The target was a TlpA family protein disulfide reductase from Bacteroidota.

Target sequence: MKQLTFIFLSLFCFSFAASGQKSVPDVNVKSLDGQSFNLKEYTSDPDKTYILDFWATWCSPCKKELDAISDYYEDWQAEYNVELIAVTIDNQRALPKVPGIVETKGWEYTIFAGNEEAMRTAFNFQTIPQTVIVKNGLIIFEHNGYVPGDEEELEEVMAKAKGGE

Starting nanobody, numbered sequentially rather than by an antibody scheme: QVQLQESGGGLVQPGGSLRLSCAASGRTFSNYYMSWFRQAPGKEREFVAVAISSGGLTFYADSVQGRFTVSRDDAKNTVYLQMNSLKPEDTAVYYCAIGRYFSSEASAKYWGQGTQVTVSS

Structure prediction before any mutation:
Amino acid sequence: MKQLTFIFLSLFCFSFAASGQKSVPDVNVKSLDGQSFNLKEYTSDPDKTYILDFWATWCSPCKKELDAISDYYEDWQAEYNVELIAVTIDNQRALPKVPGIVETKGWEYTIFAGNEEAMRTAFNFQTIPQTVIVKNGLIIFEHNGYVPGDEEELEEVMAKAKGGE
Amino acid sequence: QVQLQESGGGLVQPGGSLRLSCAASGRTFSNYYMSWFRQAPGKEREFVAVAISSGGLTFYADSVQGRFTVSRDDAKNTVYLQMNSLKPEDTAVYYCAIGRYFSSEASAKYWGQGTQVTVSS
């Protein structure tokens, strides 16, 4: 009787953990030097938690979110083994502005460029900022938009992911 | 003070092999990206390969994919580049670079002094 109860609870808990979660899409992005990287492969380390942050140089709330996160990011890396990947969706005309903005802001994020329509389709968003948290190859959190304080929820999600939820 | 020291460069014939090493000192880098770049005479420095932390994930420039293998030994604080099937076009000064993130060569925080690789008959 106890073994059947543990089996049912284990299966039930696993079902909840898997419910509503999606795999990271198989899409390519480029470094600012033009090297191609597959996001599914790049985010495949089971020991890391990843934040995908979709932004553009023209997006004021995106830059406010990334600025707010930058105040906590070193502590988050130490506590949660997190990597933030800031994926710009800027077109070819605007993309050359990205390095200057990153330098001026002092952002120490991984920066990739993604095709706007490919990113919107793959990650199912209409507007930016779009924030996605990945653990064990699964999207465990999605948030669209930014208001000051939203970054606190990101930390809560990372804390749960560290604990194995 | 952090220092990076490359070694293992030299003169080799086309089709030959070399193994580069880059020993880091001054702190541990297990959570850092360890990369190789190269610069041929009269050209800009270009990305070659990166080892993404201790988890074994690696990426390569298209020009070296399948011929070069990057690896790391975090216990020795060292990154390696195994270069096989070398071509004259691989002639360059090879630099190791270390940083906490990866977006371009500008994101690397520490650089080695470089080691010369010359591929010529």

All structures and binding effects were computed rather than measured.

In the first trial, S103V/S104M/E105D in CDR3 gave a far looser predicted hold than the starting design, which served as the reference. S103 had paired its backbone with target L32 and rested against target I111, E105 had formed a backbone hydrogen bond to target D33, and S104 had made little contact. The variant could not be placed reliably, and no single replacement could be blamed.

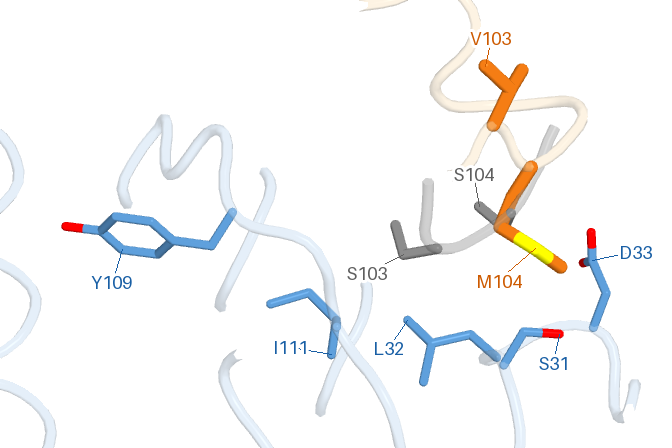
S103V/S104M is overlaid on the reference pose near target L32, D33 and I111, with old side chains gray, new ones orange and target residues blue. Throughout, dashed lines are the polar contacts of just the one model drawn; the description keeps to bonds found in a majority of the models.

Predicted binding after F59Y, in CDR2, was weaker. The phenylalanine had packed against target F37, E41 and Y42, whereas the variant had no well-defined pose. The added hydroxyl may have suited this largely aromatic patch poorly.

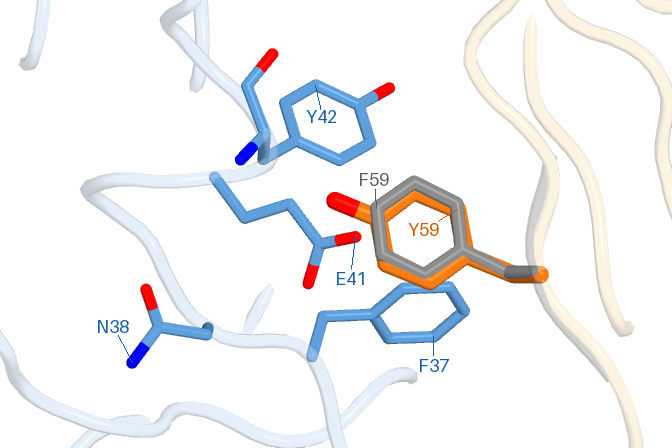
F59Y is overlaid on the reference pose beside target F37, N38, E41 and Y42.

Y101L, in CDR3, was predicted to weaken binding greatly. The tyrosine had lain along target E108, Y109 and T110. A shorter, branched leucine perhaps could not cover this stretch, although no dependable pose emerged to confirm it.

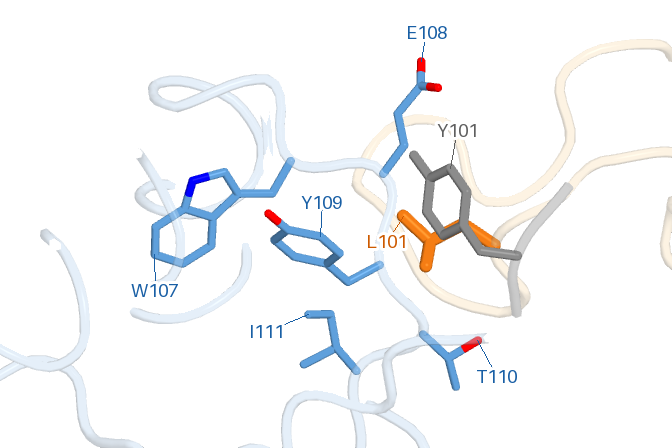
Y101L is superimposed on the reference pose alongside target W107 to I111.

When introduced into the binder, F59I severely impaired modelled binding. Its position on the target became uncertain, suggesting that a β-branched aliphatic side chain could not substitute for the flat ring against target F37 and Y42.

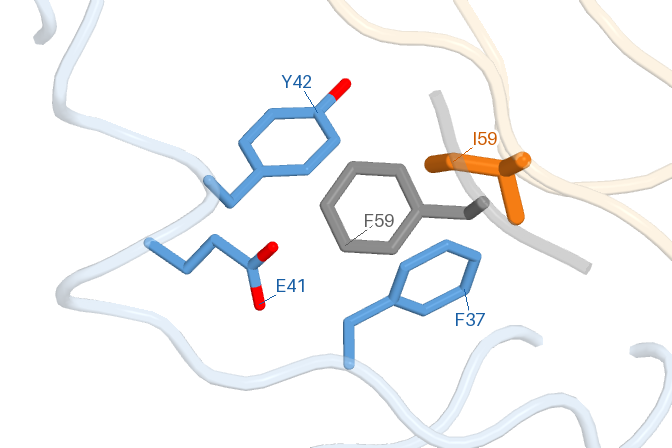
F59I is shown with target F37, E41 and Y42.

The model suggested that E105Q left affinity far higher than before. Residue 105 exchanged its backbone hydrogen bond to target D33 for packing against target L32, and removing a negative charge near that aspartate plausibly relieved repulsion. Elsewhere, binder D62 and R100 gained backbone hydrogen bonds to target Q35 and Q77, respectively, while losses included the bonds from binder Y33 to target Y42 and from binder S103 to target L32. This variant became the reference.

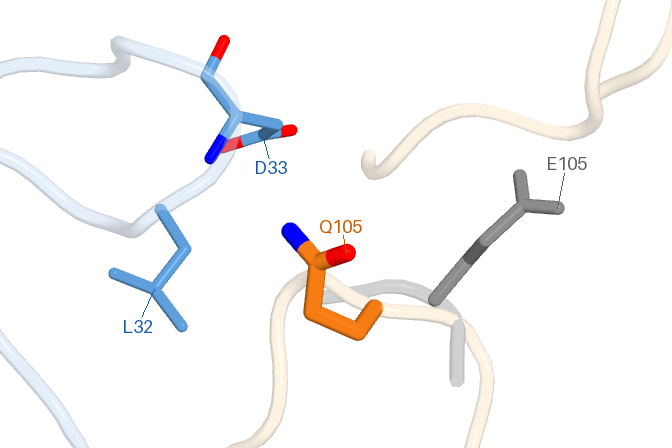
E105Q is shown beside target L32 and D33.

Judged against the new reference, the predicted hold of the CDR1 variant Y33H was far looser. The tyrosine had packed against target E83 and hydrogen-bonded to it. Histidine may have been too short to do the same, but the variant lacked a trustworthy pose.

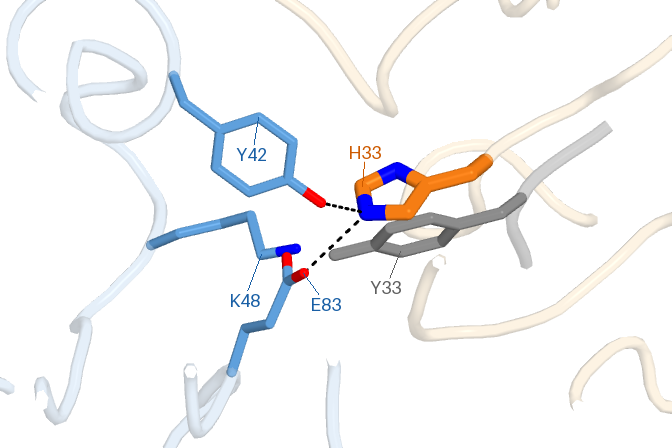
Y33H is shown with target Y42, K48 and E83.

Computed binding after Y101K was much weaker. Like tyrosine, the lysine lay against target E108 and Y109, and it added hydrogen bonds to their backbones and a salt bridge with E108. These contacts did not explain the decline. The cost may have fallen elsewhere in CDR3, where R100, F102 and S104 lost interactions with target Q77, T110 and D33, respectively.

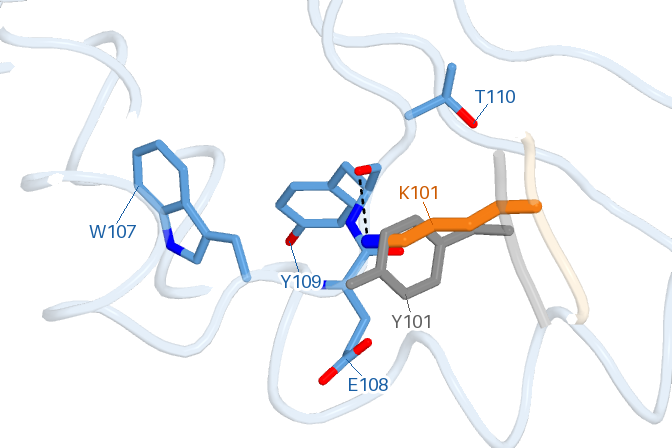
Y101K is shown alongside target W107, E108, Y109 and T110.

Y101K/F102V/A108F, all in CDR3, was predicted to strengthen binding greatly. K101 again formed a salt bridge with target E108. V102 retained the phenylalanine's contacts with target F37 and F112, gave up target T110 and reached target Y42, while binder residue 108 made no persistent target contact in either form. Binder L57 also gained packing against target Y42, and binder Y60 a backbone hydrogen bond to target Q35. Since Y101K alone had been unfavorable, the gain required F102V, A108F or both, perhaps because the compact valine fitted better among the target's aromatic rings. All three replacements entered the reference.

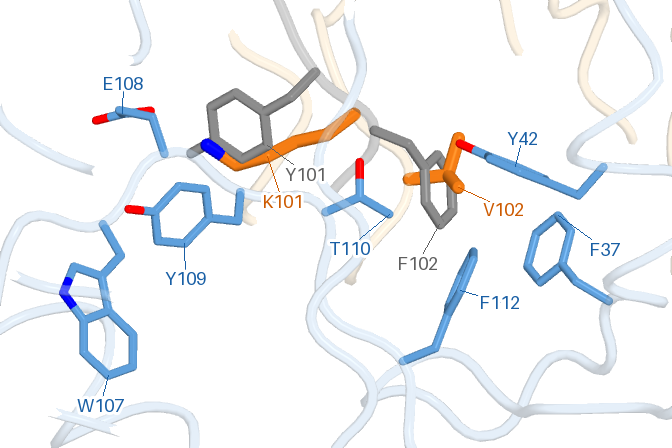
Y101K/F102V is shown with target F37, Y42, E108, T110 and F112.

Introduced into this reference, L57M/F59R/V102F sharply impaired predicted binding. All three former side chains had touched target Y42, and F59 and V102 had also met target F37. No convincing pose remained. A charged arginine on this nonpolar surface was a plausible cause, though its effect was not isolated.

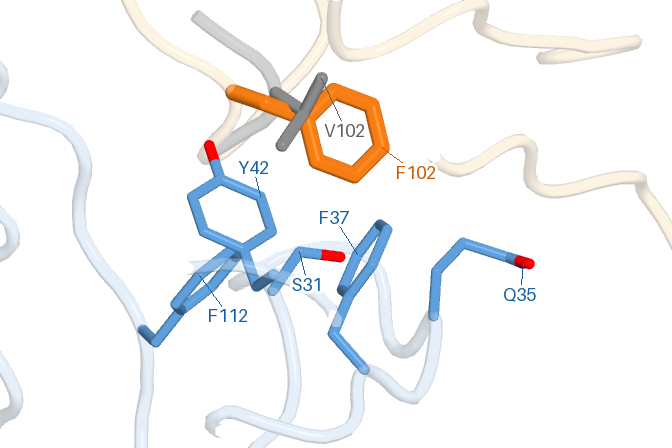
V102F is shown among target S31, Q35, F37, Y42 and F112.

According to the model, F59L left affinity far lower. Leucine still touched target F37, E41 and Y42, although binder Y60 lost its backbone hydrogen bond to target Q35. As with isoleucine, hydrophobicity without the ring's shape appeared insufficient.

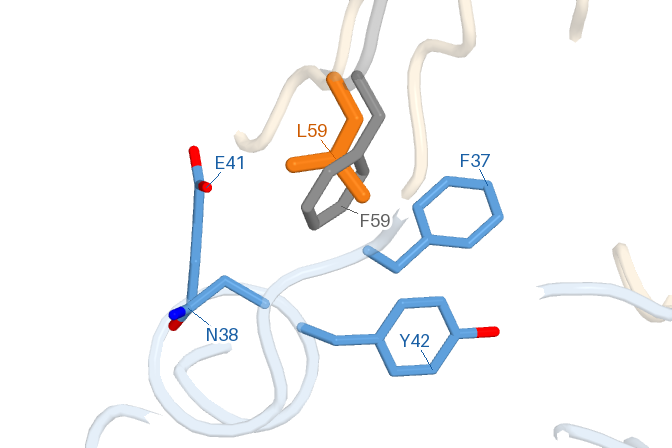
F59L is shown against target F37, N38, E41 and Y42.

With F59Y present in this background, the predicted hold loosened greatly. Tyrosine kept the contact with target F37 and hydrogen-bonded to target E41 and the N38 backbone, but no longer packed against target E41 or Y42. The new polar bonds apparently did not repay the lost packing.

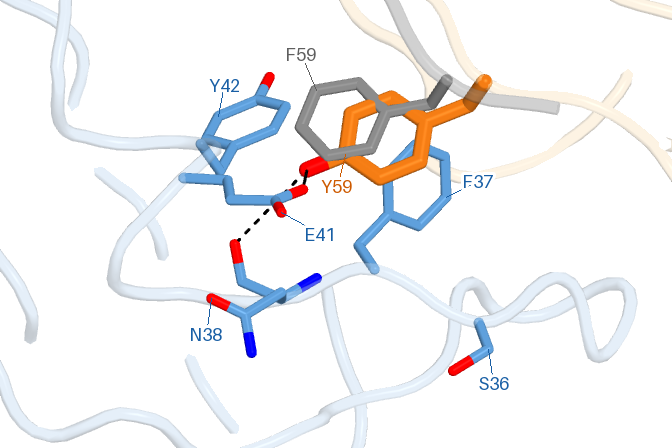
F59Y is shown with target S36, F37, N38, E41 and Y42.

Relative to the reference, the S103D variant had a looser modelled hold. Aspartate preserved the serine's hydrogen bonds to the backbones of target L32 and I111, and extended its packing from target I111 to T110 and F112. However, binder K101 lost its salt bridge with target E108, possibly because the new negative charge disturbed that pairing.

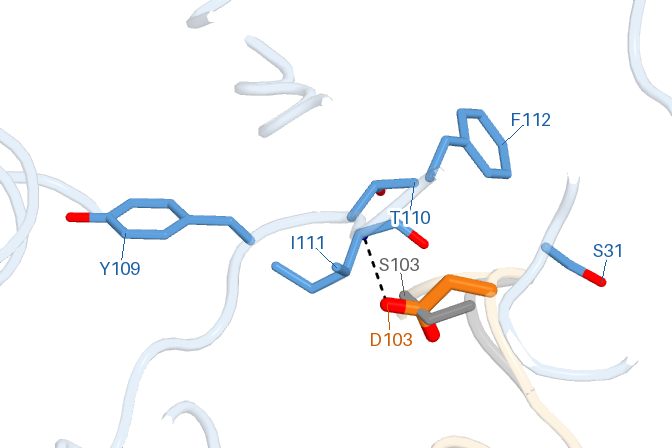
S103D is shown near target S31 and Y109 to F112.

Predicted binding after L57V, in CDR2, was about the same, and the reference was retained. Leucine had rested against target Y42, whereas valine only grazed target E41 and S44. Either the leucine contact mattered little, or new packing between binder F59 and target N38 offset its loss.

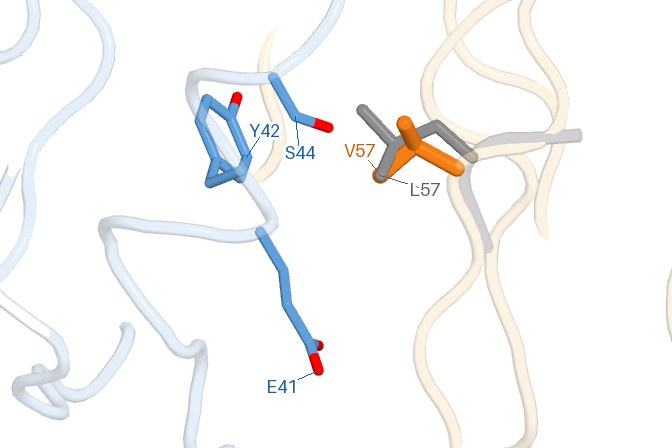
L57V is shown beside target E41, Y42 and S44.

K101Y/V102F/S103N was computed to weaken binding greatly. Y101 lay against target E108 and Y109 without the salt bridge, and F102 exchanged target Y42 and F112 for S31 and T110. N103 kept the backbone pairing with target L32 but lost the hydrogen bond to target I111. Any of these changes could have contributed.

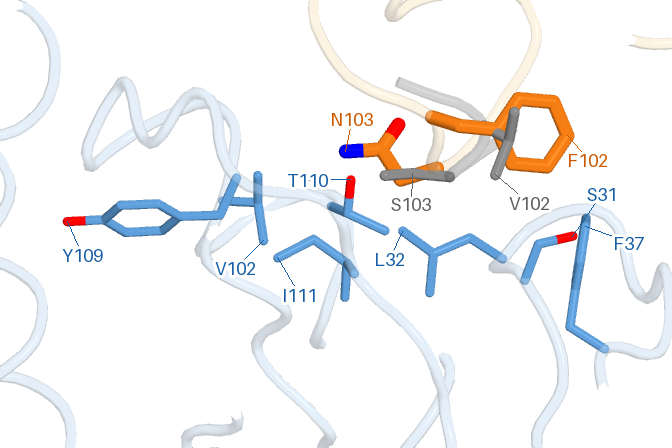
Binder V102F/S103N is shown with target S31, L32, F37, Y109, T110 and I111.

When introduced into the current reference, Y33H improved predicted binding and was carried forward. The tyrosine had hydrogen-bonded to target K48 and E83, whereas histidine only brushed target Y42, and binder G55 gained a backbone hydrogen bond to target D45. The smaller ring may have let CDR2 settle against the target. The same replacement had been very unfavorable before the CDR3 triple replacement, when Y33 still packed against target E83, so its effect appeared to depend on the rest of the binder.

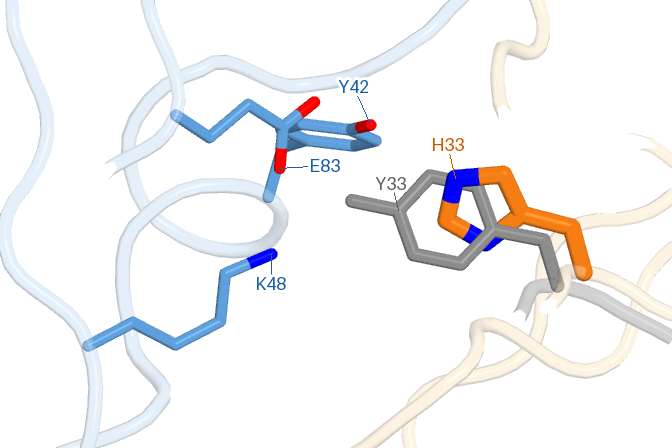
Y33H is shown near target Y42, K48 and E83.

The model indicated that K101G left affinity much lower. Lysine had spanned target E108, Y109 and T110 and supplied the salt bridge, while glycine made only glancing contact with target D33 in a different pose. Losing the side chain, and perhaps loosening the loop, seemed to remove an anchor.

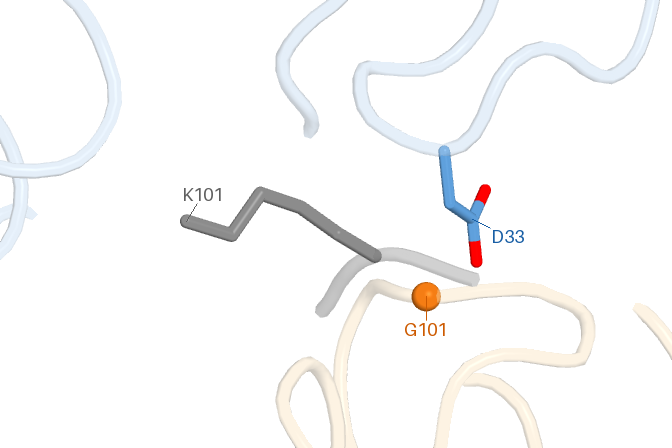
K101G is shown near target D33, with the previous binder superimposed on the new pose.

The best design overall carried Y33H/Y101K/F102V/E105Q/A108F and was predicted to bind far more strongly than the starting nanobody, with a confidently modelled interface.

Final sequence: QVQLQESGGGLVQPGGSLRLSCAASGRTFSNYHMSWFRQAPGKEREFVAVAISSGGLTFYADSVQGRFTVSRDDAKNTVYLQMNSLKPEDTAVYYCAIGRKVSSQASFKYWGQGTQVTVSS

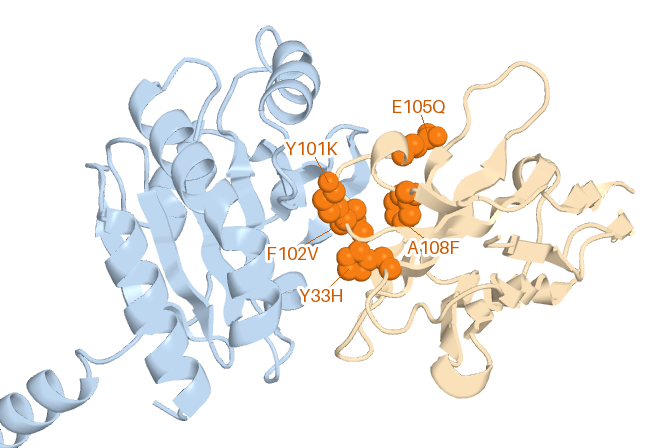
The final complex is shown with the target pale blue, the binder pale orange and side chains that differ from the start as orange spheres.

Taken together, the predictions favored a binder that covered target F37, Y42 and F112 with closely fitting nonpolar side chains. Binder position 59 called for phenylalanine, supported by V102, I52 and a more tolerant position 57. Lysine at 101 paired with target E108, but was favored only in the company of F102V/A108F. Near target L32, D33 and I111, the preference was for a small serine at binder position 103 and a neutral glutamine at 105. Binder S54 and G55 hydrogen-bonded to target D45, and framework F47 and Y60 engaged target Q35, while histidine at binder position 33 helped only after CDR3 had been remodelled. The predictions argued against tyrosine or aliphatic side chains at binder position 59, acidic ones at 103 or 105, and leucine or glycine at 101.